Nanobody mutations at a basic and aliphatic surface of a NUDIX domain protein

The site on this Rhodobacterales NUDIX domain protein posed a mixed chemical problem. Its strands and adjoining loops placed arginines and a histidine beside aliphatic side chains, so a binder had to accommodate positive charge and cover nonpolar surface within one small area. Nothing reported here was measured: all structures and effects were predicted.

Target sequence: MLGTGHSSAGGPGSETGVSFQAKLDIPPEFRSYEAKDIRTQYAALCYRVVNDKTRILLITSRGTKRWIVPKGWPMTGKEPHQAALQEAAEEAGVIGRAAPEPLGRYSYMKLLDSGVEAPCIGLLFAVRVHLLRAEYPEANERDRRWFSRKKAARRVSEPDLARLIRGFDPAIPR

Starting nanobody (VHH) sequence: QVQLQESGGGLVQAGGSLRLSCAASGSITSLDVVGWYRQAPGKQREFVAISVGGTPYYAGSVKGRFTISRDNAKNTVYLQMNSLEPEDTAVYYCNVDWNFRDYWGQGTQVTVSA

Predicted starting complex, target first:
Amino acid sequence: MLGTGHSSAGGPGSETGVSFQAKLDIPPEFRSYEAKDIRTQYAALCYRVVNDKTRILLITSRGTKRWIVPKGWPMTGKEPHQAALQEAAEEAGVIGRAAPEPLGRYSYMKLLDSGVEAPCIGLLFAVRVHLLRAEYPEANERDRRWFSRKKAARRVSEPDLARLIRGFDPAIPR
Amino acid sequence: QVQLQESGGGLVQAGGSLRLSCAASGSITSLDVVGWYRQAPGKQREFVAISVGGTPYYAGSVKGRFTISRDNAKNTVYLQMNSLEPEDTAVYYCNVDWNFRDYWGQGTQVTVSA
Repeated sequence: MLGTGHSSAGGPGSETGVSFQAKLDIPPEFRSYEAKDIRTQYAALCYRVVNDKTRILLITSRGTKRWIVPKGWPMTGKEPHQAALQEAAEEAGVIGRAAPEPLGRYSYMKLLDSGVEAPCIGLLFAVRVHLLRAEYPEANERDRRWFSRKKAARRVSEPDLARLIRGFDPAIPR
Repeated sequence: QVQLQESGGGLVQAGGSLRLSCAASGSITSLDVVGWYRQAPGKQREFVAISVGGTPYYAGSVKGRFTISRDNAKNTVYLQMNSLEPEDTAVYYCNVDWNFRDYWGQGTQVTVSA
């Protein structure tokens, strides 16, 4: 059984918040890039609450087998959180509901199909998991596993993603 | 606030059918994520069926026999249960995820006699 929402408030580590406007929000590590060259993906922080403990679902990347969150490119006709949810369904077998407000963003370099690396910003959306399917499009290509919030934060490669995971509080209303 | 009331339970012989209803009231304006769970005496509550965005999913033990559906005009969720078996005996609970909060009904008893 999935957990319930709570009223407690816990902001990010800063009261000033984070702006998602691409031109004004270029990460320091991407300073040498033009804003138009930075790509956006929508990512899903898939979670459940069991006995008041938050569990985070991570998946392995196909090539390097690193622990990541599900993510993908924008989809025509879908809101960003809906695209994140669909990627979670395809990559992790998630059936659930995505909150429309992003938790924040994180940065990485992505190897495109062309062989070129591109700077990417992942917009992270909370996805409450109601069911995990045994059969789904990428089941034979990726492992998936539940972690505690702390362990999930330690397993991902991106420091800003780890920070978002560590600070995640499912009791905050969305 | 949201309130959920199940009905339609009862005693039925094996092979029979029942249709459970779950009427939602209060501030709910749509039934985006709804489900049915059941609990037999001395056992943990278990998943039966869920509808997410209108797409149904079922526990393996009930797939092909049970159908979850909804009537948005009546703000009501249904569980059609066919080919009932004694192992289906349980208290059945309706669940709604509204604004990222779980709401549960009080339950309705289903008893399937051999």

Residues were numbered sequentially along each chain, not by an antibody scheme. In the starting model, the binder's CDR3 paired Asp97 and Asp102 with target Arg128 and laid Phe100 across target Arg97, Ala98 and Ala99. Binder Val33, Ile50 and Asp97 gathered around target His130, while binder Phe47, Val52 and Tyr57 covered a patch formed by target Ile95, Leu131 and Arg133. All mutations were in the binder. Each mutant was made from, and compared with, the best design at that point, called the parent.

(1) V52L/N99W was predicted to diminish binding. In the parent, CDR2 Val52 rested against target Ile95, and CDR3 Asn99 had no stable partner. The mutant could not be placed on the target with confidence. Both side chains grew, so crowding was plausible, but neither mutation could be singled out.

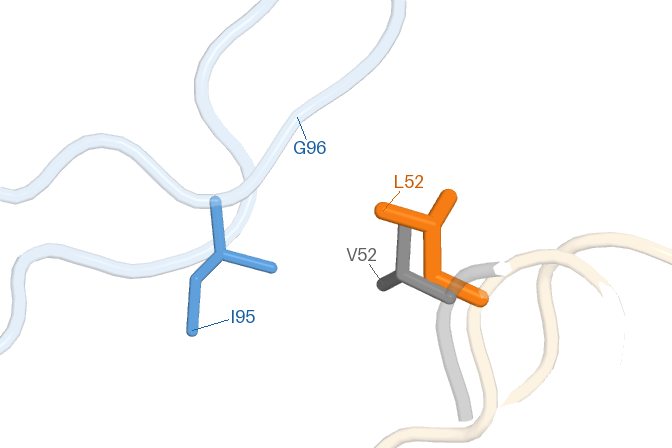
V52L near target Ile95 and Gly96, with the old side chain gray, the new one orange and target residues blue. In every panel, a dashed line is a polar contact in that particular model; the text goes by what most predictions agree on, which may be fewer bonds.

(2) V33N/D97Y was expected to reduce affinity sharply. CDR1 Val33 had packed against target Arg97 and His130. Binder Asp97 had formed a salt bridge with target Arg128 and both hydrogen-bonded to and packed against His130. No reliable pose emerged once a nonpolar contact had been made polar and a charge removed, and either change could have been responsible.

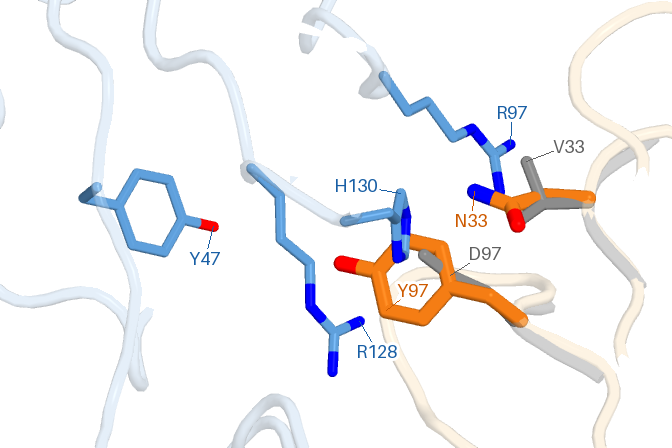
D97Y and V33N overlaid on the parent's pose, with target Tyr47, Arg97, Arg128 and His130.

(3) The calculation disfavored N99I/D102E. Binder Asn99 had made no lasting contact, whereas CDR3 Asp102 had paired with target Arg128. Glutamate retained the charge but carried it one methylene farther out, which may have spoiled the pairing. The mutant's placement was uncertain, however, and the isoleucine could also have been the cause.

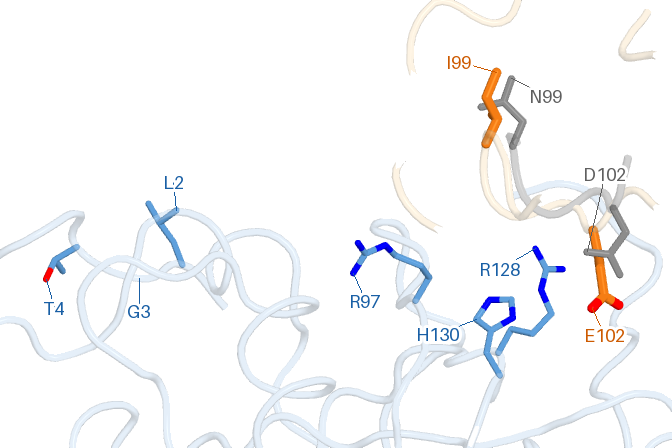
D102E and N99I with target Leu2, Gly3, Thr4, Arg97, Arg128 and His130.

(4) With V33Q, the modelled interaction got much weaker. A compact hydrocarbon lying against target Arg97 and His130 became a longer, flexible amide, and no dependable pose was found. As a single mutation, it showed that position 33 was sensitive, although it did not separate length from polarity.

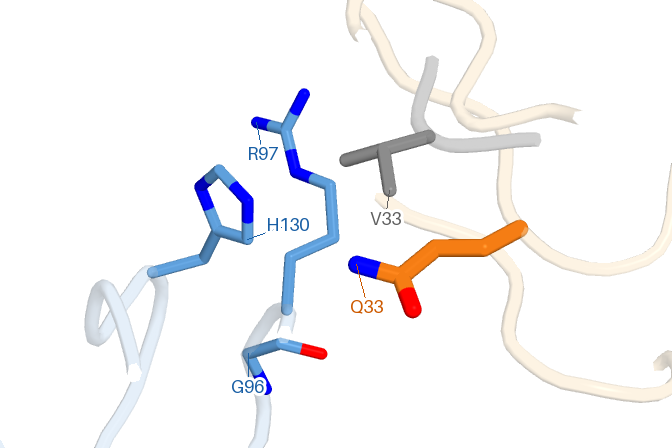
V33Q beside target Gly96, Arg97 and His130.

(5) Y57I/D97I was expected to be a far weaker binder. CDR2 Tyr57 had spanned target Ile95, Leu131 and Arg133, a reach that isoleucine probably could not match. Isoleucine at binder position 97 could neither pair with target Arg128 nor hydrogen-bond to His130 through its side chain. The binding mode was unresolved, and the loss could not be apportioned between the mutations.

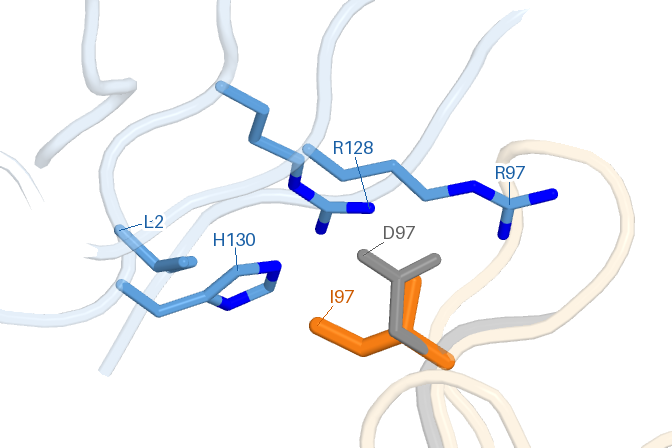
D97I superimposed on the parent's pose, near target Leu2, Arg97, Arg128 and His130.

(6) F100H was predicted to diminish binding. Binder Phe100 had covered target Arg97, Ala98 and Ala99 while its backbone hydrogen-bonded to target Arg128. Histidine kept a ring but gave no trustworthy pose. Its smaller, more polar side chain was presumably a poorer match for the alanines and the hydrocarbon stem of the arginine.

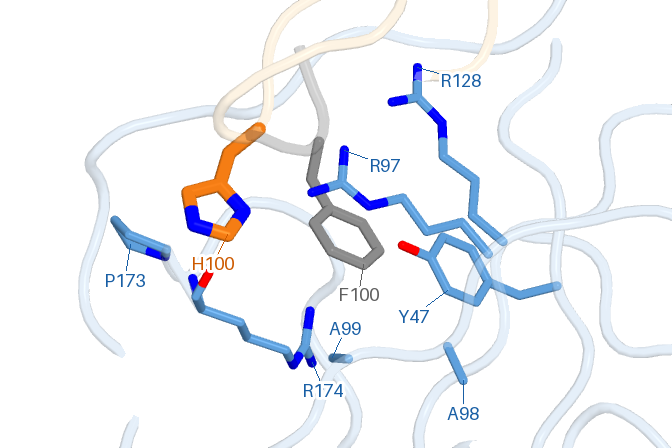
F100H overlaid on the parent's pose, among target Tyr47, Arg97, Ala98, Ala99, Arg128, Pro173 and Arg174.

(7) D97L was strongly disfavored by the calculation. Leucine roughly resembles aspartate in shape, but it lacked the carboxylate that had engaged target Arg128 and His130, and the complex could not be modelled with confidence. This suggested that binder position 97 needed charge and hydrogen bonding, which might also have explained the earlier tyrosine and isoleucine results.

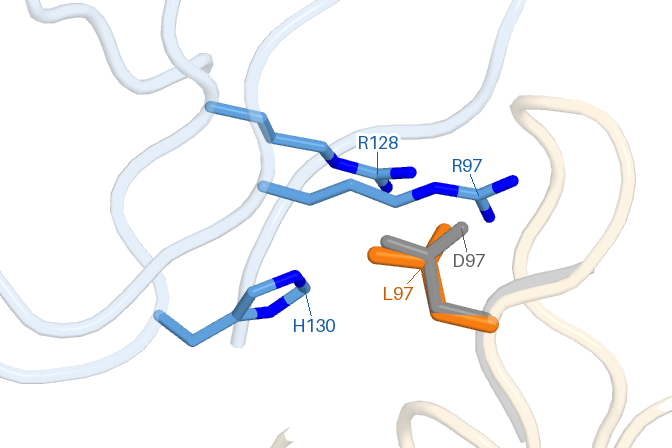
D97L placed on the parent's pose, with target Arg97, Arg128 and His130.

(8) V33I/N99T left predicted affinity essentially unchanged. Binder Ile33 packed against target Arg97 and His130 as valine had, and Thr99, like asparagine, found no consistent partner. Isoleucine shares valine's nonpolar character and branching at the beta carbon, which probably preserved the fit. The starting design remained the parent.

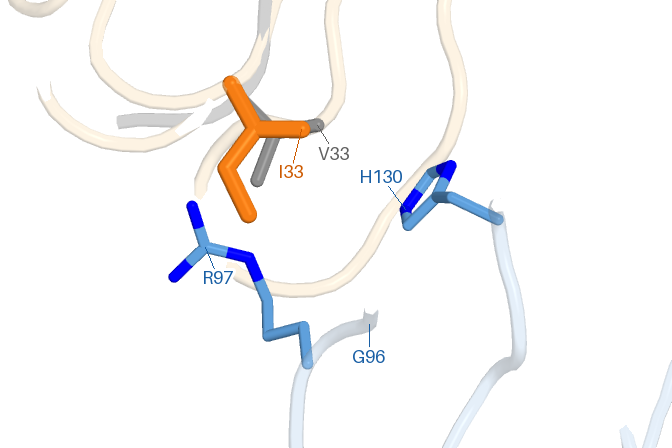
V33I next to target Gly96, Arg97 and His130.

(9) V33L was expected to reduce affinity greatly. The binder no longer had a well-defined pose in which to assess the packing on target Arg97 and His130. Leucine is an isomer of the tolerated isoleucine but branches one carbon farther out. Hydrophobicity alone was therefore apparently insufficient, and shape seemed to matter.

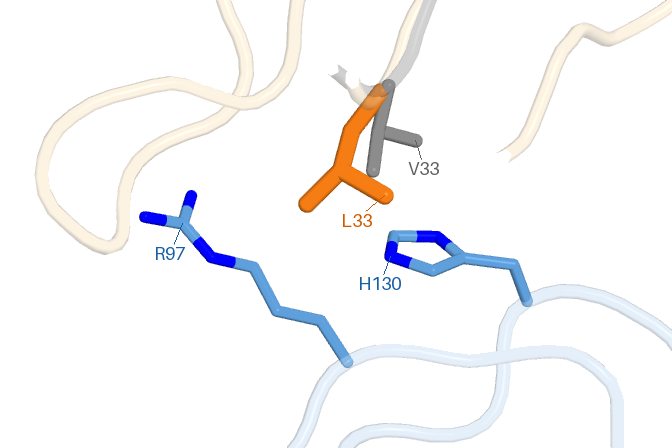
V33L superimposed on the parent's pose, beside target Arg97 and His130.

(10) For V33Q/V52N, the modelled interaction became much weaker. Amides replaced the binder valines that had touched target Arg97 and His130 (from position 33) and Ile95 (from position 52), and no credible pose resulted. V33Q had caused a large predicted loss by itself, so little could be learned about Asn52.

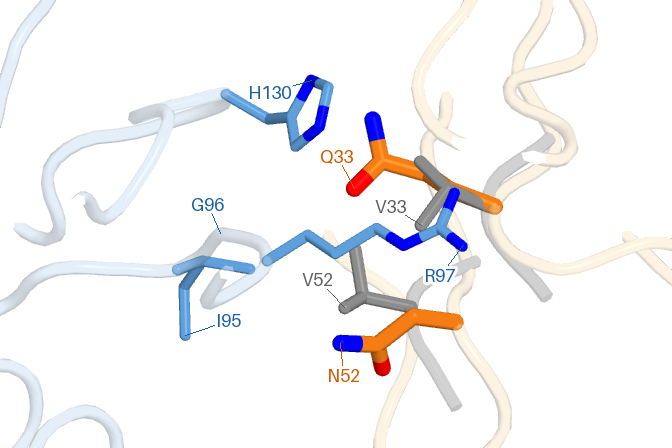
V33Q and V52N overlaid on the parent's pose, with target Ile95, Gly96, Arg97 and His130.

(11) V33Q/N99E was predicted to diminish binding severely. An acid at the previously unengaged binder position 99 might in principle have suited this arginine-rich site, but the mutant's position on the target was again uncertain. Glu99 evidently did not compensate for replacing the valine beside target Arg97 and His130.

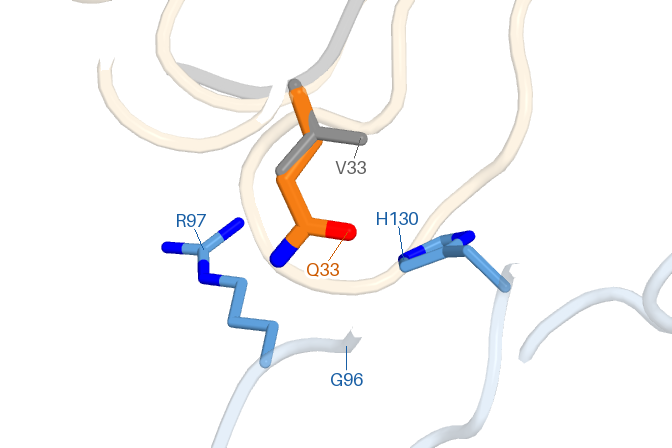
V33Q placed on the parent's pose, near target Gly96, Arg97 and His130.

(12) G53D/F100V was expected to enhance affinity and became the parent. CDR2 Gly53 had made no steady contact, whereas Asp53 packed against target Arg97 and formed a salt bridge with it. Binder Val100 gave up the phenylalanine's contacts and only grazed target Tyr47, Arg128 and Pro170, and the pose shifted. The new ion pair may have outweighed the lost packing, although the mutations were not tested separately.

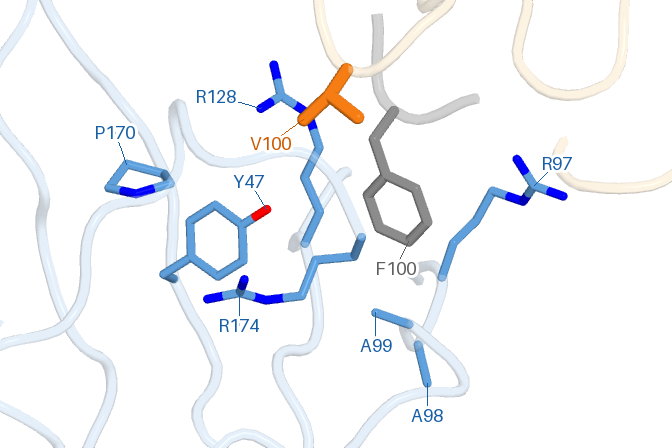
F100V with target Tyr47, Arg97, Ala98, Ala99, Arg128, Pro170 and Arg174.

(13) D53F/V100F was predicted to boost binding and was carried forward. Binder Phe53 gave up the salt bridge but still packed on target Arg97, and the restored Phe100 covered target Arg97, Ala98, Ala99 and Arg128. Binder Asp97 gained a salt bridge and a backbone hydrogen bond with target Arg97, while binder Val33 lost touch with that arginine. This design differed from the start only by G53F, so the net gain traced to position 53. Since both an acid and a ring there appeared in improved designs, supplying a side chain against the arginine may have been the common benefit.

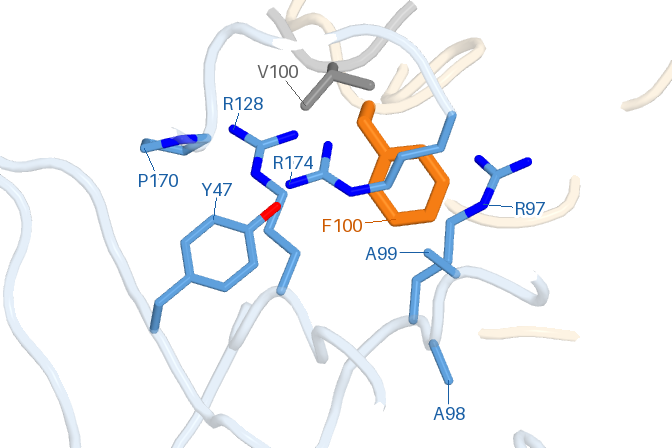
V100F among target Tyr47, Arg97, Ala98, Ala99, Arg128, Pro170 and Arg174.

(14) The calculation heavily disfavored I50N/D97R. In the parent, CDR2 Ile50 lay against target His130, and binder Asp97 engaged target Arg97, Arg128 and His130. The mutant adopted a different pose, with Asn50 hydrogen-bonded to the backbone of target Thr64 and Lys65, and the new arginine pressed against the like-charged target Arg66. Charge reversal probably made the original site repulsive, though I50N may have contributed.

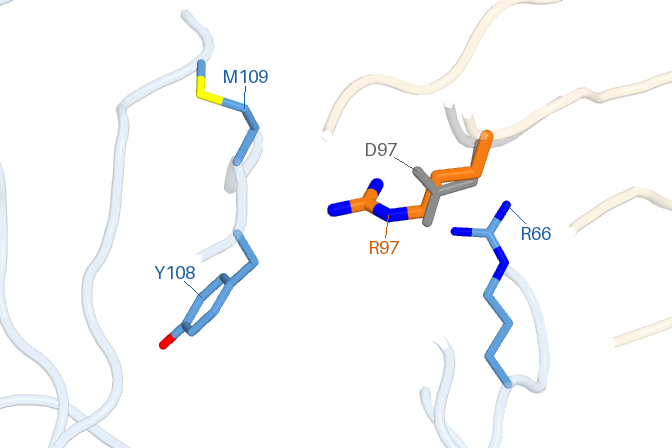
D97R near target Arg66, Tyr108 and Met109, with the parent laid onto the mutant's pose.

(15) V33F was expected to be a much weaker binder. Where this parent's valine touched only target His130, the ring also reached target Arg97, and binder Ile50 gained contact with target Leu131. However, binder Asp97 lost its salt bridge to target Arg128. The added bulk apparently disturbed an ion pair worth more than the extra packing.

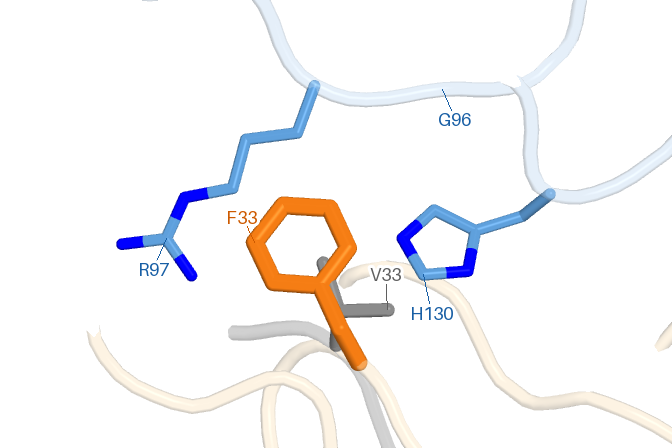
V33F beside target Gly96, Arg97 and His130.

(16) With F53Y, the modelled interaction got stronger, and this mutant became the parent. Binder Phe53 had packed on target Arg97, whereas tyrosine only brushed target Leu85, Gly96, Arg97 and Ala98. Binder Val33 regained its contact with target Arg97, and binder Phe47, in the framework, lost its contact with target Leu131. No hydrogen bond was identified for the hydroxyl, and these contacts did not clearly explain the gain.

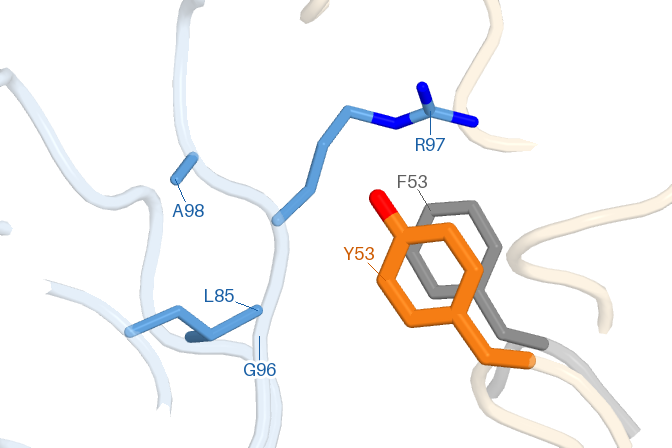
F53Y with target Leu85, Gly96, Arg97 and Ala98.

(17) D32N was predicted to reduce affinity substantially. CDR1 Asp32 had made only marginal contact with target Arg97. Asparagine made no stable contact, and the neighboring Val33 lost its packing on that arginine. The effect was large for so slight a contact, suggesting that the negative charge attracted the basic site from a distance or helped to position CDR1.

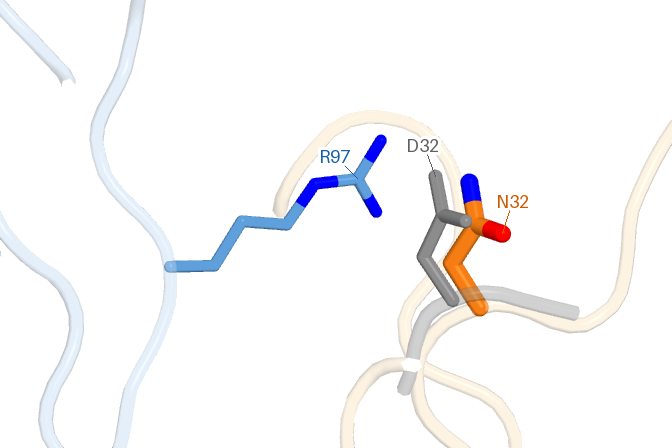
D32N near target Arg97.

The best design overall was mutant 16, which differed from the start only by G53Y and was expected to be a far stronger binder. Its interface was modelled with confidence and included a hydrogen bond from binder Arg101 to the backbone of target Ala171.

Final sequence: QVQLQESGGGLVQAGGSLRLSCAASGSITSLDVVGWYRQAPGKQREFVAISVYGTPYYAGSVKGRFTISRDNAKNTVYLQMNSLEPEDTAVYYCNVDWNFRDYWGQGTQVTVSA

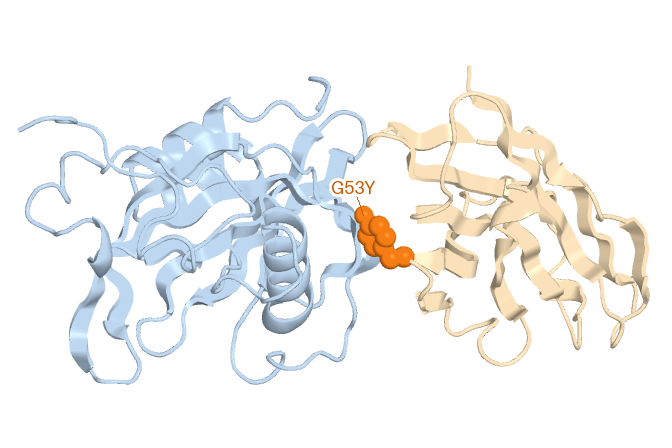
The whole final complex, with the target pale blue, the binder pale orange and the side chain that differs from the start as orange spheres.

Overall, the predictions favored acidic side chains facing the target's arginines, surrounded by closely fitted packing. Binder Asp97 was central, engaging target Arg97, Arg128 and His130. It was supported by Asp102, which paired with Arg128, and by Asp32, whose charge appeared important despite little direct contact. Binder position 33 called for a small, beta-branched hydrocarbon, valine or isoleucine, against target Arg97 and His130. Position 53 did best with an aromatic ring, particularly tyrosine, near target Arg97. Phenylalanine was preferred to histidine at binder position 100, over target Ala98 and Ala99, although valine was accommodated alongside Asp53. Binder Ile50, Val52 and Tyr57 completed the packing on target His130, Ile95, Leu131 and Arg133, but were changed only in double mutants, so their individual requirements remained uncertain.

The predictions argued against removing the negative charge at binder position 32 or 97, against polar, bulky or differently branched residues at position 33, and against gaining nonpolar contact at the expense of the salt bridge between binder Asp97 and target Arg128.